# Reading a minibinder interface on the bS18 acetyltransferase

The surface covered by the binder ran from a short stretch of helix across several strands and their neighbouring loops. Acidic side chains lay in its middle, with hydrophobic patches and basic residues toward the edges. It belonged to [ribosomal protein bS18]-alanine N-acetyltransferase from Pseudomonadota.

Target sequence: MTDLFKVLPMTAAHLDEVVRIEALSFYEPWSSASVESSLNKDGCFVAVDSSDTVVGYLIFSYIFDEGELLRIAVHPLHKRKGIASLLIRQMLNEAKARNIKHWFLEVRASNSPAIRIYEKFGFTVMGRRKSYYKGPHGKEDAITMHLNGS

Starting binder, 92 residues: SRKEELLELIEEAMEEMIDELAENGMLDSDLDKVRRAIRRMEILIENSDDFEEIIEIVERAQERLEFKYPKFKRIVKKFFKRVFALVRRILQ

Predicted complex (target, then binder):
Amino acid sequence: MTDLFKVLPMTAAHLDEVVRIEALSFYEPWSSASVESSLNKDGCFVAVDSSDTVVGYLIFSYIFDEGELLRIAVHPLHKRKGIASLLIRQMLNEAKARNIKHWFLEVRASNSPAIRIYEKFGFTVMGRRKSYYKGPHGKEDAITMHLNGS
Amino acid sequence: SRKEELLELIEEAMEEMIDELAENGMLDSDLDKVRRAIRRMEILIENSDDFEEIIEIVERAQERLEFKYPKFKRIVKKFFKRVFALVRRILQ
């Protein structure tokens, strides 16, 4: 059977699964309270499999005409199946409904796979700042990328 | 360079603001948003050679953060007061 995934608005019922993936995906995971807070005020999507099990999620914020990708993660067992791209496409589709004209994101300088995905969507490097990304090998620089929605 | 000095001092001020925001109950997700906003401001400052443009960059960052986090306006305002003072002292 071919794996089929769909993207849905995140709801409270998804929170436990999102928090589990968050813990698997990030050196400094967001708290459960932070994910729940975003649910009430940010753009939040999950990717689910045919059994409605959460396999990935995306959280973005927006203010005025600017959007920012805050979190994106795919469950480790479901990587390389195009799930991140489905989530990003859904986020960018929100641009018209919300009048978002500029997208921003930050990514670890060493995260070449993610950077390549963002470049395929048209993101370009805007700048680089001293690291706030803690990791097992110390701190790492953040790259800021920008997508013009025009 | 003078701009490198400015950006390092802004970074130090930001870390102090982040500590104060956390002490006053700001969630880690919102602390992350604040850090990202300040880093974006720093990149824009780094890429500008115009004093008035840099002032506008700082003003826009302040406006956005105060709008997004009205409960924390006092702490945010204190940070930006310091940033404006640094910009004038170092670049003007």

The binder's second helix lay across this surface, while its third helix met target I63 and F64. Every structure and binding outcome here was computed, not measured. Each design was made from the best one so far, called the parent, and swaps always name binder residues.

## Along the second helix

The first design combined E15R, L27H and E42D. Binder E15 had grazed target Y132, loop residue L27 had rested on target A33, and E42 had formed a salt bridge with target R129. In the prediction, the swaps appeared to impair binding. R15 found no steady partner, H27 only brushed target S34, and binder D42 kept the bridge without the packing. Lost packing may explain the decline, though no swap was isolated.

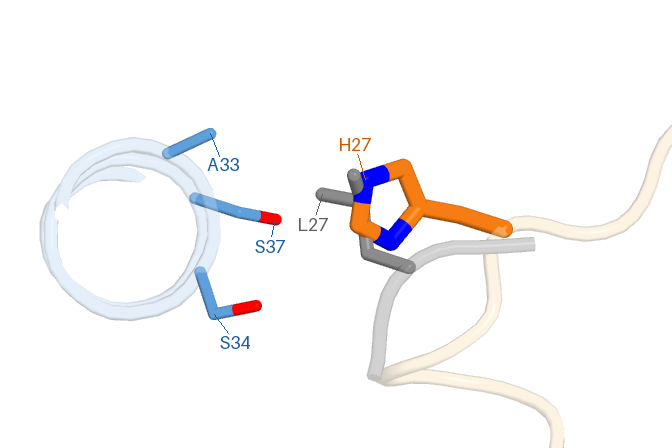
L27H beside target A33, S34 and S37, with the old side chain gray, the new one orange and target residues blue. In every panel, a dashed line is a polar contact in that particular model; the text follows the consensus of the predictions, so the two can differ.

R39P replaced a second-helix arginine that had paired with target E106 and lain against target R129 and Y132. Carrying it, the binder was predicted to bind far more weakly than the parent. Proline still touched the latter two, but the salt bridge vanished, as did that between binder R36 and target E68. Both the missing charge and proline's tendency to distort helices probably mattered.

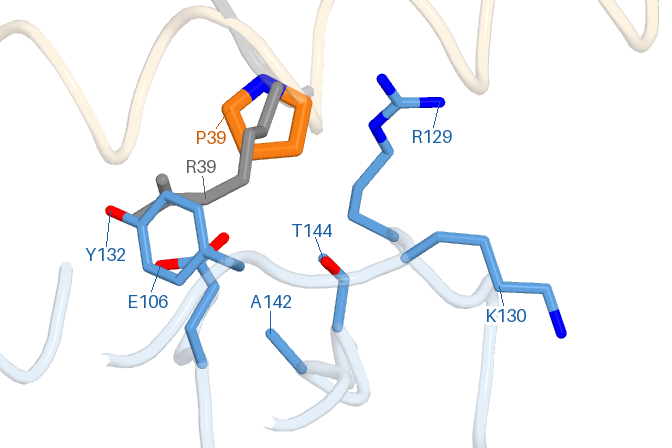
R39P among target E106, R129 and Y132.

E8L, R40Q, E46G and R64L came together. Binder E8 had no steady contact, while R40, E46 and R64 had bridged to target E68, R129 and E66, respectively. With these swaps, the target was expected to find the binder a far looser partner. No reliable pose emerged, plausibly because several charge pairs were removed at once.

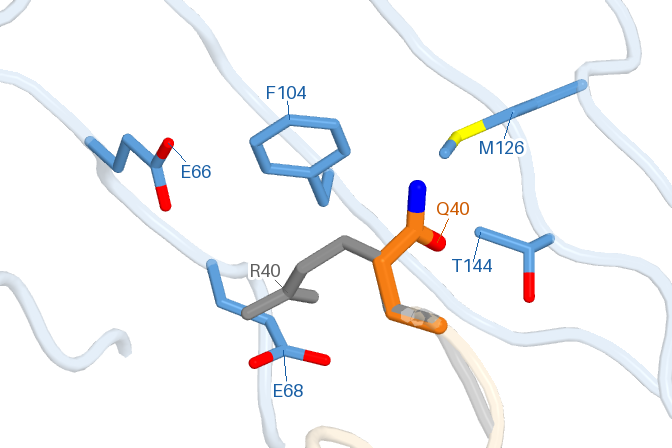
R40Q laid onto the parent's pose, near target E68, F104 and M126.

E42Q alone neutralized the glutamate paired with target R129. With this swap, the modelled complex held about as before, and the parent stayed. Glutamine still lay against the arginine, suggesting that this position did not need a negative charge.

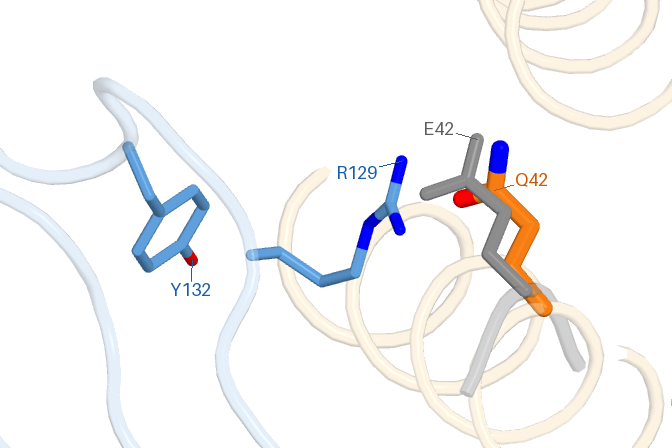
E42Q beside target R129 and Y132.

## The central strands and their margins

E8D, N47L and Y69F changed the margins. Binder E8 and loop residue Y69 had no steady partners, and N47 had only grazed target M126. The variant was predicted to gain affinity and became the parent. D8 brushed target K130, L47 still only grazed the methionine, and F69 made no lasting contact. These contacts did not explain the gain.

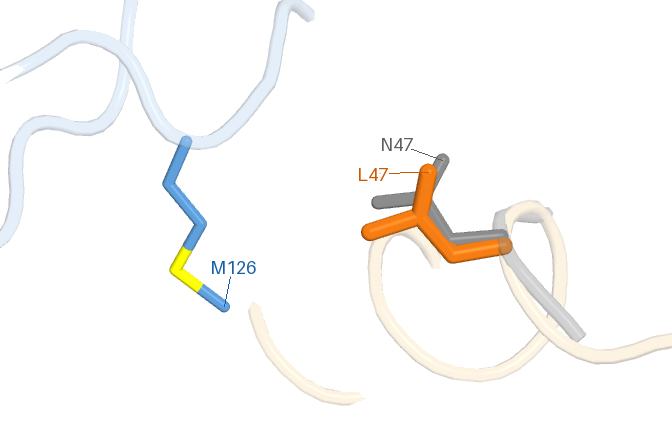
N47L beside target M126.

Next came M14Y, R40V, R64V and K68V. Binder M14 had brushed target Y132, the arginines had paired with target E68 and E66, and K68 had hydrogen-bonded to the backbone of target Y62. The swaps appeared to impair predicted binding severely, leaving no dependable pose. Short, uncharged valines presumably could not replace those long polar links, and they also suit helices poorly.

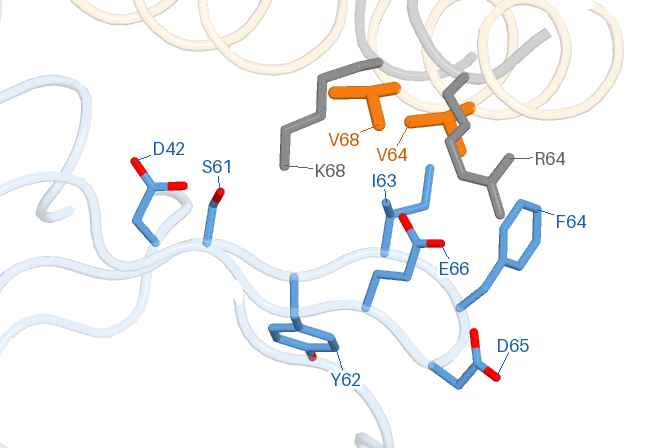
R64V and K68V near target Y62, I63, F64 and E66.

A37R lengthened a second-helix alanine that had no steady target contact. Carrying it, the binder improved on the parent in computed binding, and the swap was kept. R37 formed a salt bridge with target E66. Its long, positive side chain apparently reached an acidic group that alanine could not use.

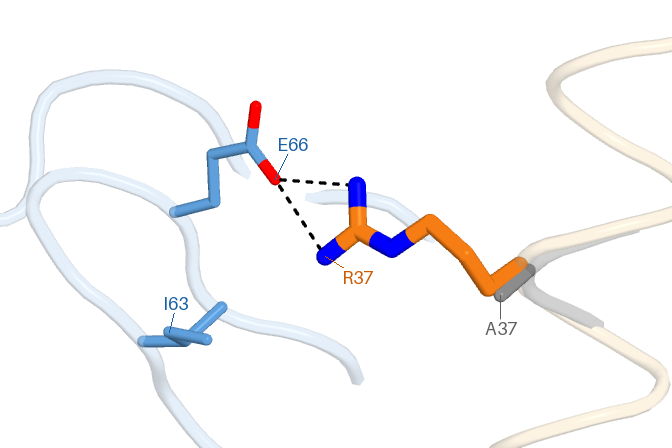
A37R beside target I63 and E66.

S29T, R40G and R64D followed. Binder S29 had nestled against target W30 and S34. Besides their salt bridges, R40 had covered target F104 and M126, and R64 target I63 and F64. With these swaps built in, the target was predicted to find the binder a much looser partner, and its placement was uncertain. Glycine may have loosened the helix, while aspartate may have repelled target E66.

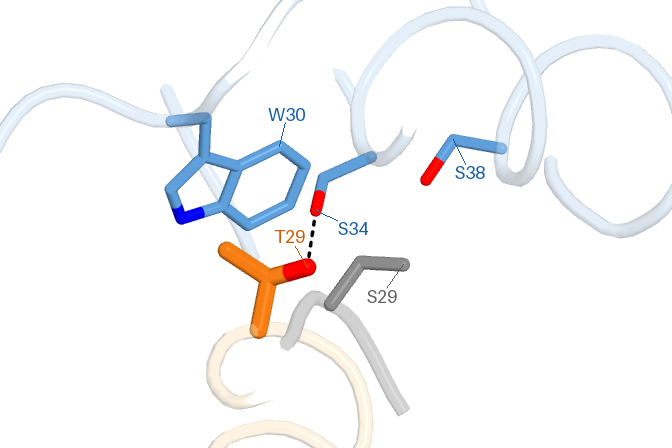
S29T near target W30, S34 and S38.

R37L, R40K and L47N altered the arginines bridging to target E66 and E68, and the leucine skimming target M126. Owing to these swaps, the modelled complex weakened greatly and had no trustworthy pose. Keeping a positive charge at position 40 was thus insufficient in this combination, though the effect of lysine could not be separated from undoing two earlier swaps.

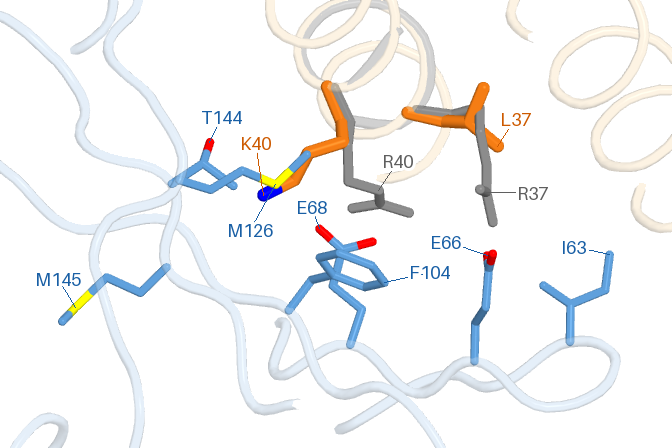
R40K and R37L laid onto the parent's pose, near target E66, E68, F104 and M126.

R36D reversed the charge of an arginine that had paired with target E68, lain against target E106 and hydrogen-bonded to the backbone of target L69 and L70. The variant was predicted to suffer a large loss of affinity and could not be placed reliably. Here one swap was responsible. Aspartate's side chain cannot donate those hydrogen bonds, and the nearby glutamates probably repelled it.

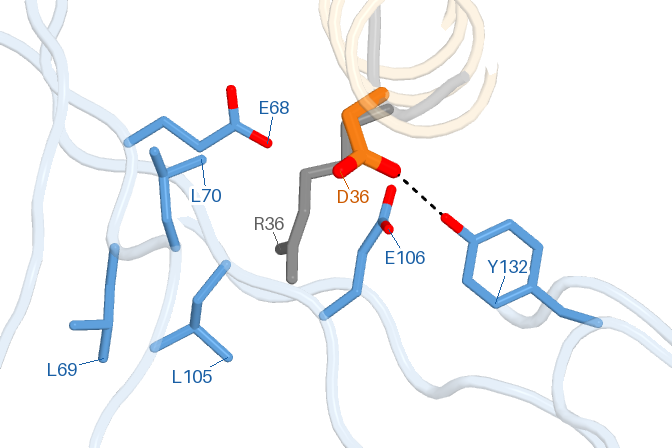
R36D among target E68, L69, L70 and E106.

## The basic edges and hydrophobic patches

One design joined S29E, E46R, L47I and F67M. Binder S29 had met target W30 and S34, E46 and L47 had only skimmed target R129 and M126, and F67 had covered target I63 and F64. The set appeared to impair computed binding sharply, with no clear pose. Glutamate may have crowded position 29, or the new arginine may have repelled target R129.

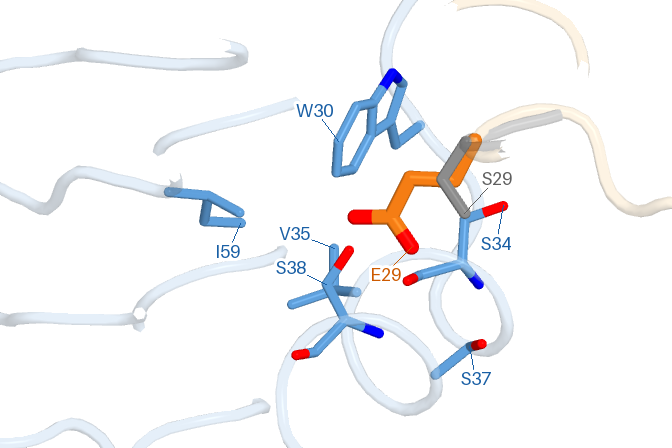
S29E laid onto the parent's pose, near target W30, S34 and S37.

D30L, K33N and E42K replaced second-helix residues that had formed salt bridges with target K41, D42 and R129, respectively. Carrying them, the binder fell far below the parent in predicted binding. L30 and N33 made only glancing contacts, K42 sat close to the like charge of target R129, and binder R36 lost part of its hold. A new bridge from binder K68 to target D42 apparently could not offset the poorer charge matching.

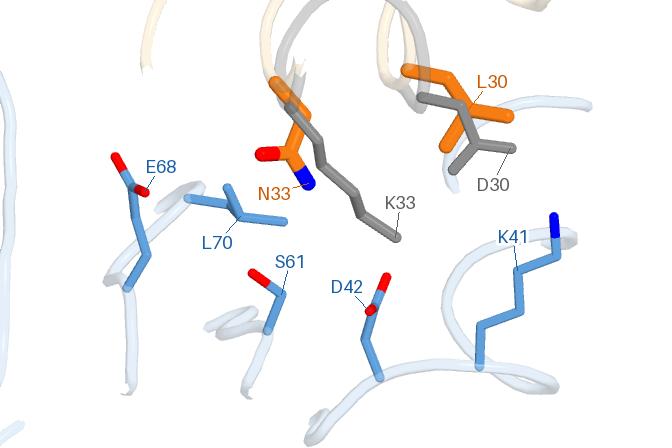
K33N and D30L near target K41, D42, S61 and L70.

E11D shortened a first-helix glutamate that had brushed target R129. With it, the target was expected to find the binder an essentially unchanged partner, so the parent stayed. D11 did form a salt bridge with that arginine. A peripheral charge pair may barely repay the cost of displacing water.

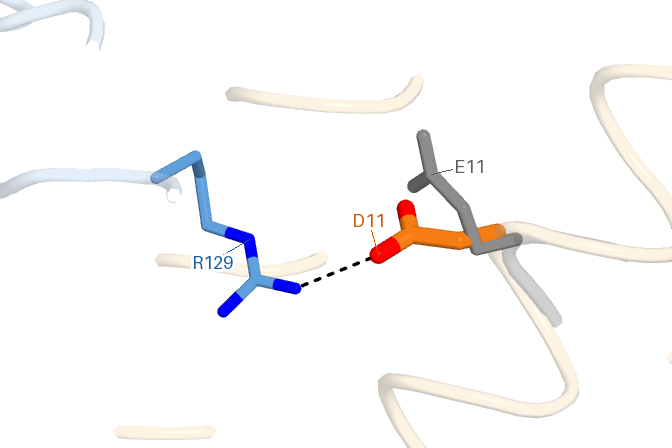
E11D beside target R129.

R2K, R40L, E42Q and F67V came next. Binder R2 had no steady partner, R40 and E42 had paired with target E68 and R129, and F67 had rested on target I63 and F64. Owing to the swaps, the predicted complex weakened. L40 still packed against target F104 and M126, and Q42 and V67 kept their neighbours, but both salt bridges disappeared and binder L44 left target M126. Since E42Q alone had been neutral, losing R40 was a plausible cause.

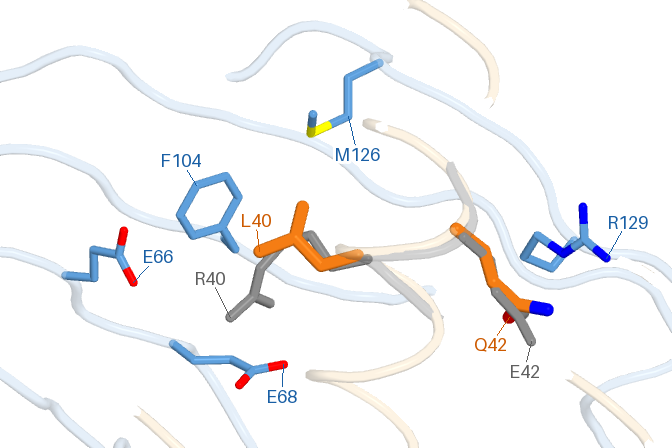
R40L and E42Q near target E68, F104, M126 and R129.

D30R, E46K and F67H changed the aspartate paired with target K41, the glutamate skimming target R129, and the ring lying on target I63 and F64. The variant was computed to lose affinity heavily, and no convincing pose remained. Both charge reversals would have put positive groups near basic target residues, making repulsion a reasonable suspect, although the more polar histidine could have contributed.

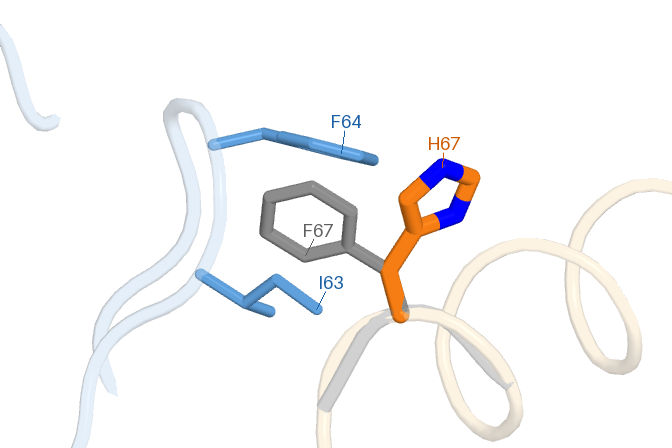
F67H laid onto the parent's pose, beside target I63 and F64.

Another design combined D28T, R40Y, E42K and E46Q. Binder D28 and E46 had lightly touched target S34 and R129, while R40 and E42 had bridged to target E68 and R129. The swaps appeared to impair modelled binding greatly. Y40 hydrogen-bonded to target E68, but the other new residues had no steady partners, the pose shifted, and binder S29 lost its hold on target W30 and S34. The bulky ring and altered charges may together have displaced the helix.

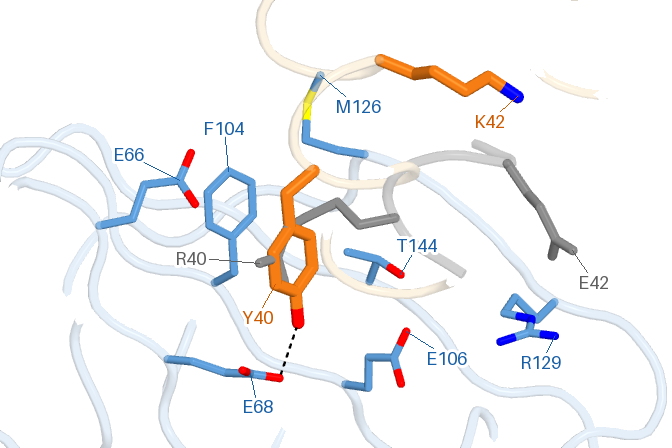
R40Y and E42K near target E68, F104, R129 and T144.

S29G, E42Q, I43V and F67V spanned the interface. Binder S29 had met target W30 and S34, E42 had paired with target R129, I43 had lain on target M126, G127 and R129, and F67 on target I63 and F64. Carrying these swaps, the binder surpassed the parent in predicted binding and replaced it. G29 kept a backbone hydrogen bond to target S34, Q42 and V43 retained their packing, and V67 touched only target I63. Binder D8 gained a bridge to target K130, D28 settled against target S31, and D32 hydrogen-bonded to target W30. Smaller side chains may have allowed closer seating, but no single swap could be credited.

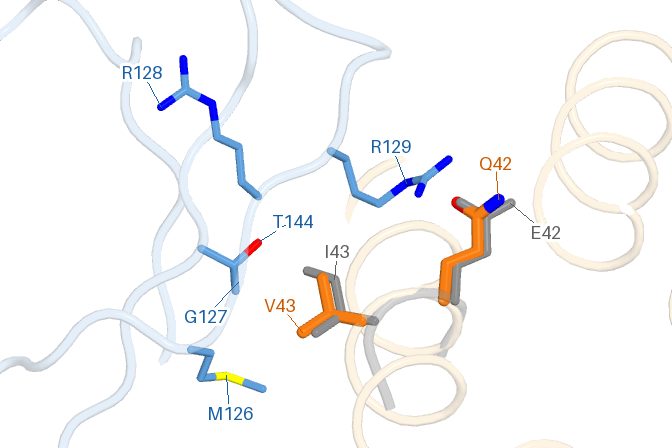
I43V and E42Q near target M126, G127, R129 and T144.

## The whole interface

That design was the best overall, with far better predicted binding than the start. It carried E8D, S29G, A37R, E42Q, I43V, N47L, F67V and Y69F.

Final sequence: SRKEELLDLIEEAMEEMIDELAENGMLDGDLDKVRRRIRRMQVLIELSDDFEEIIEIVERAQERLEVKFPKFKRIVKKFFKRVFALVRRILQ

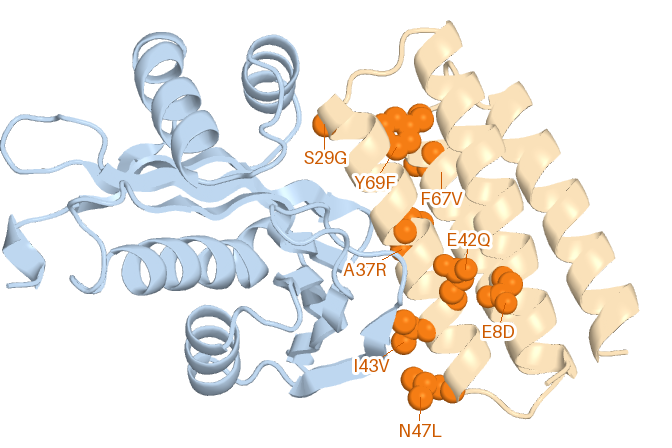
The final complex, with the target pale blue, the binder pale orange and side chains that differ from the start as orange spheres.

The predictions favored a row of second-helix arginines facing target E66, E68 and E106. Single swaps supported binder R36, R37 and R39. Every design replacing binder R40 or R64 also fared worse, though always alongside other swaps.

Around this centre, the favored design matched binder D30 and K33 to target K41 and D42, and kept a small residue at binder position 29. Hydrophobic side chains at binder positions 43 and 67 covered the patches around target M126 and I63, with valine sufficient in the final combination. Binder position 42 accepted glutamate or glutamine.

The predictions argued against an acid at binder position 36 and proline at 39. More tentatively, because the evidence came from combined swaps, they disfavored larger side chains at 29 and positive charges at 30, 42 or 46, which faced the target's basic edges.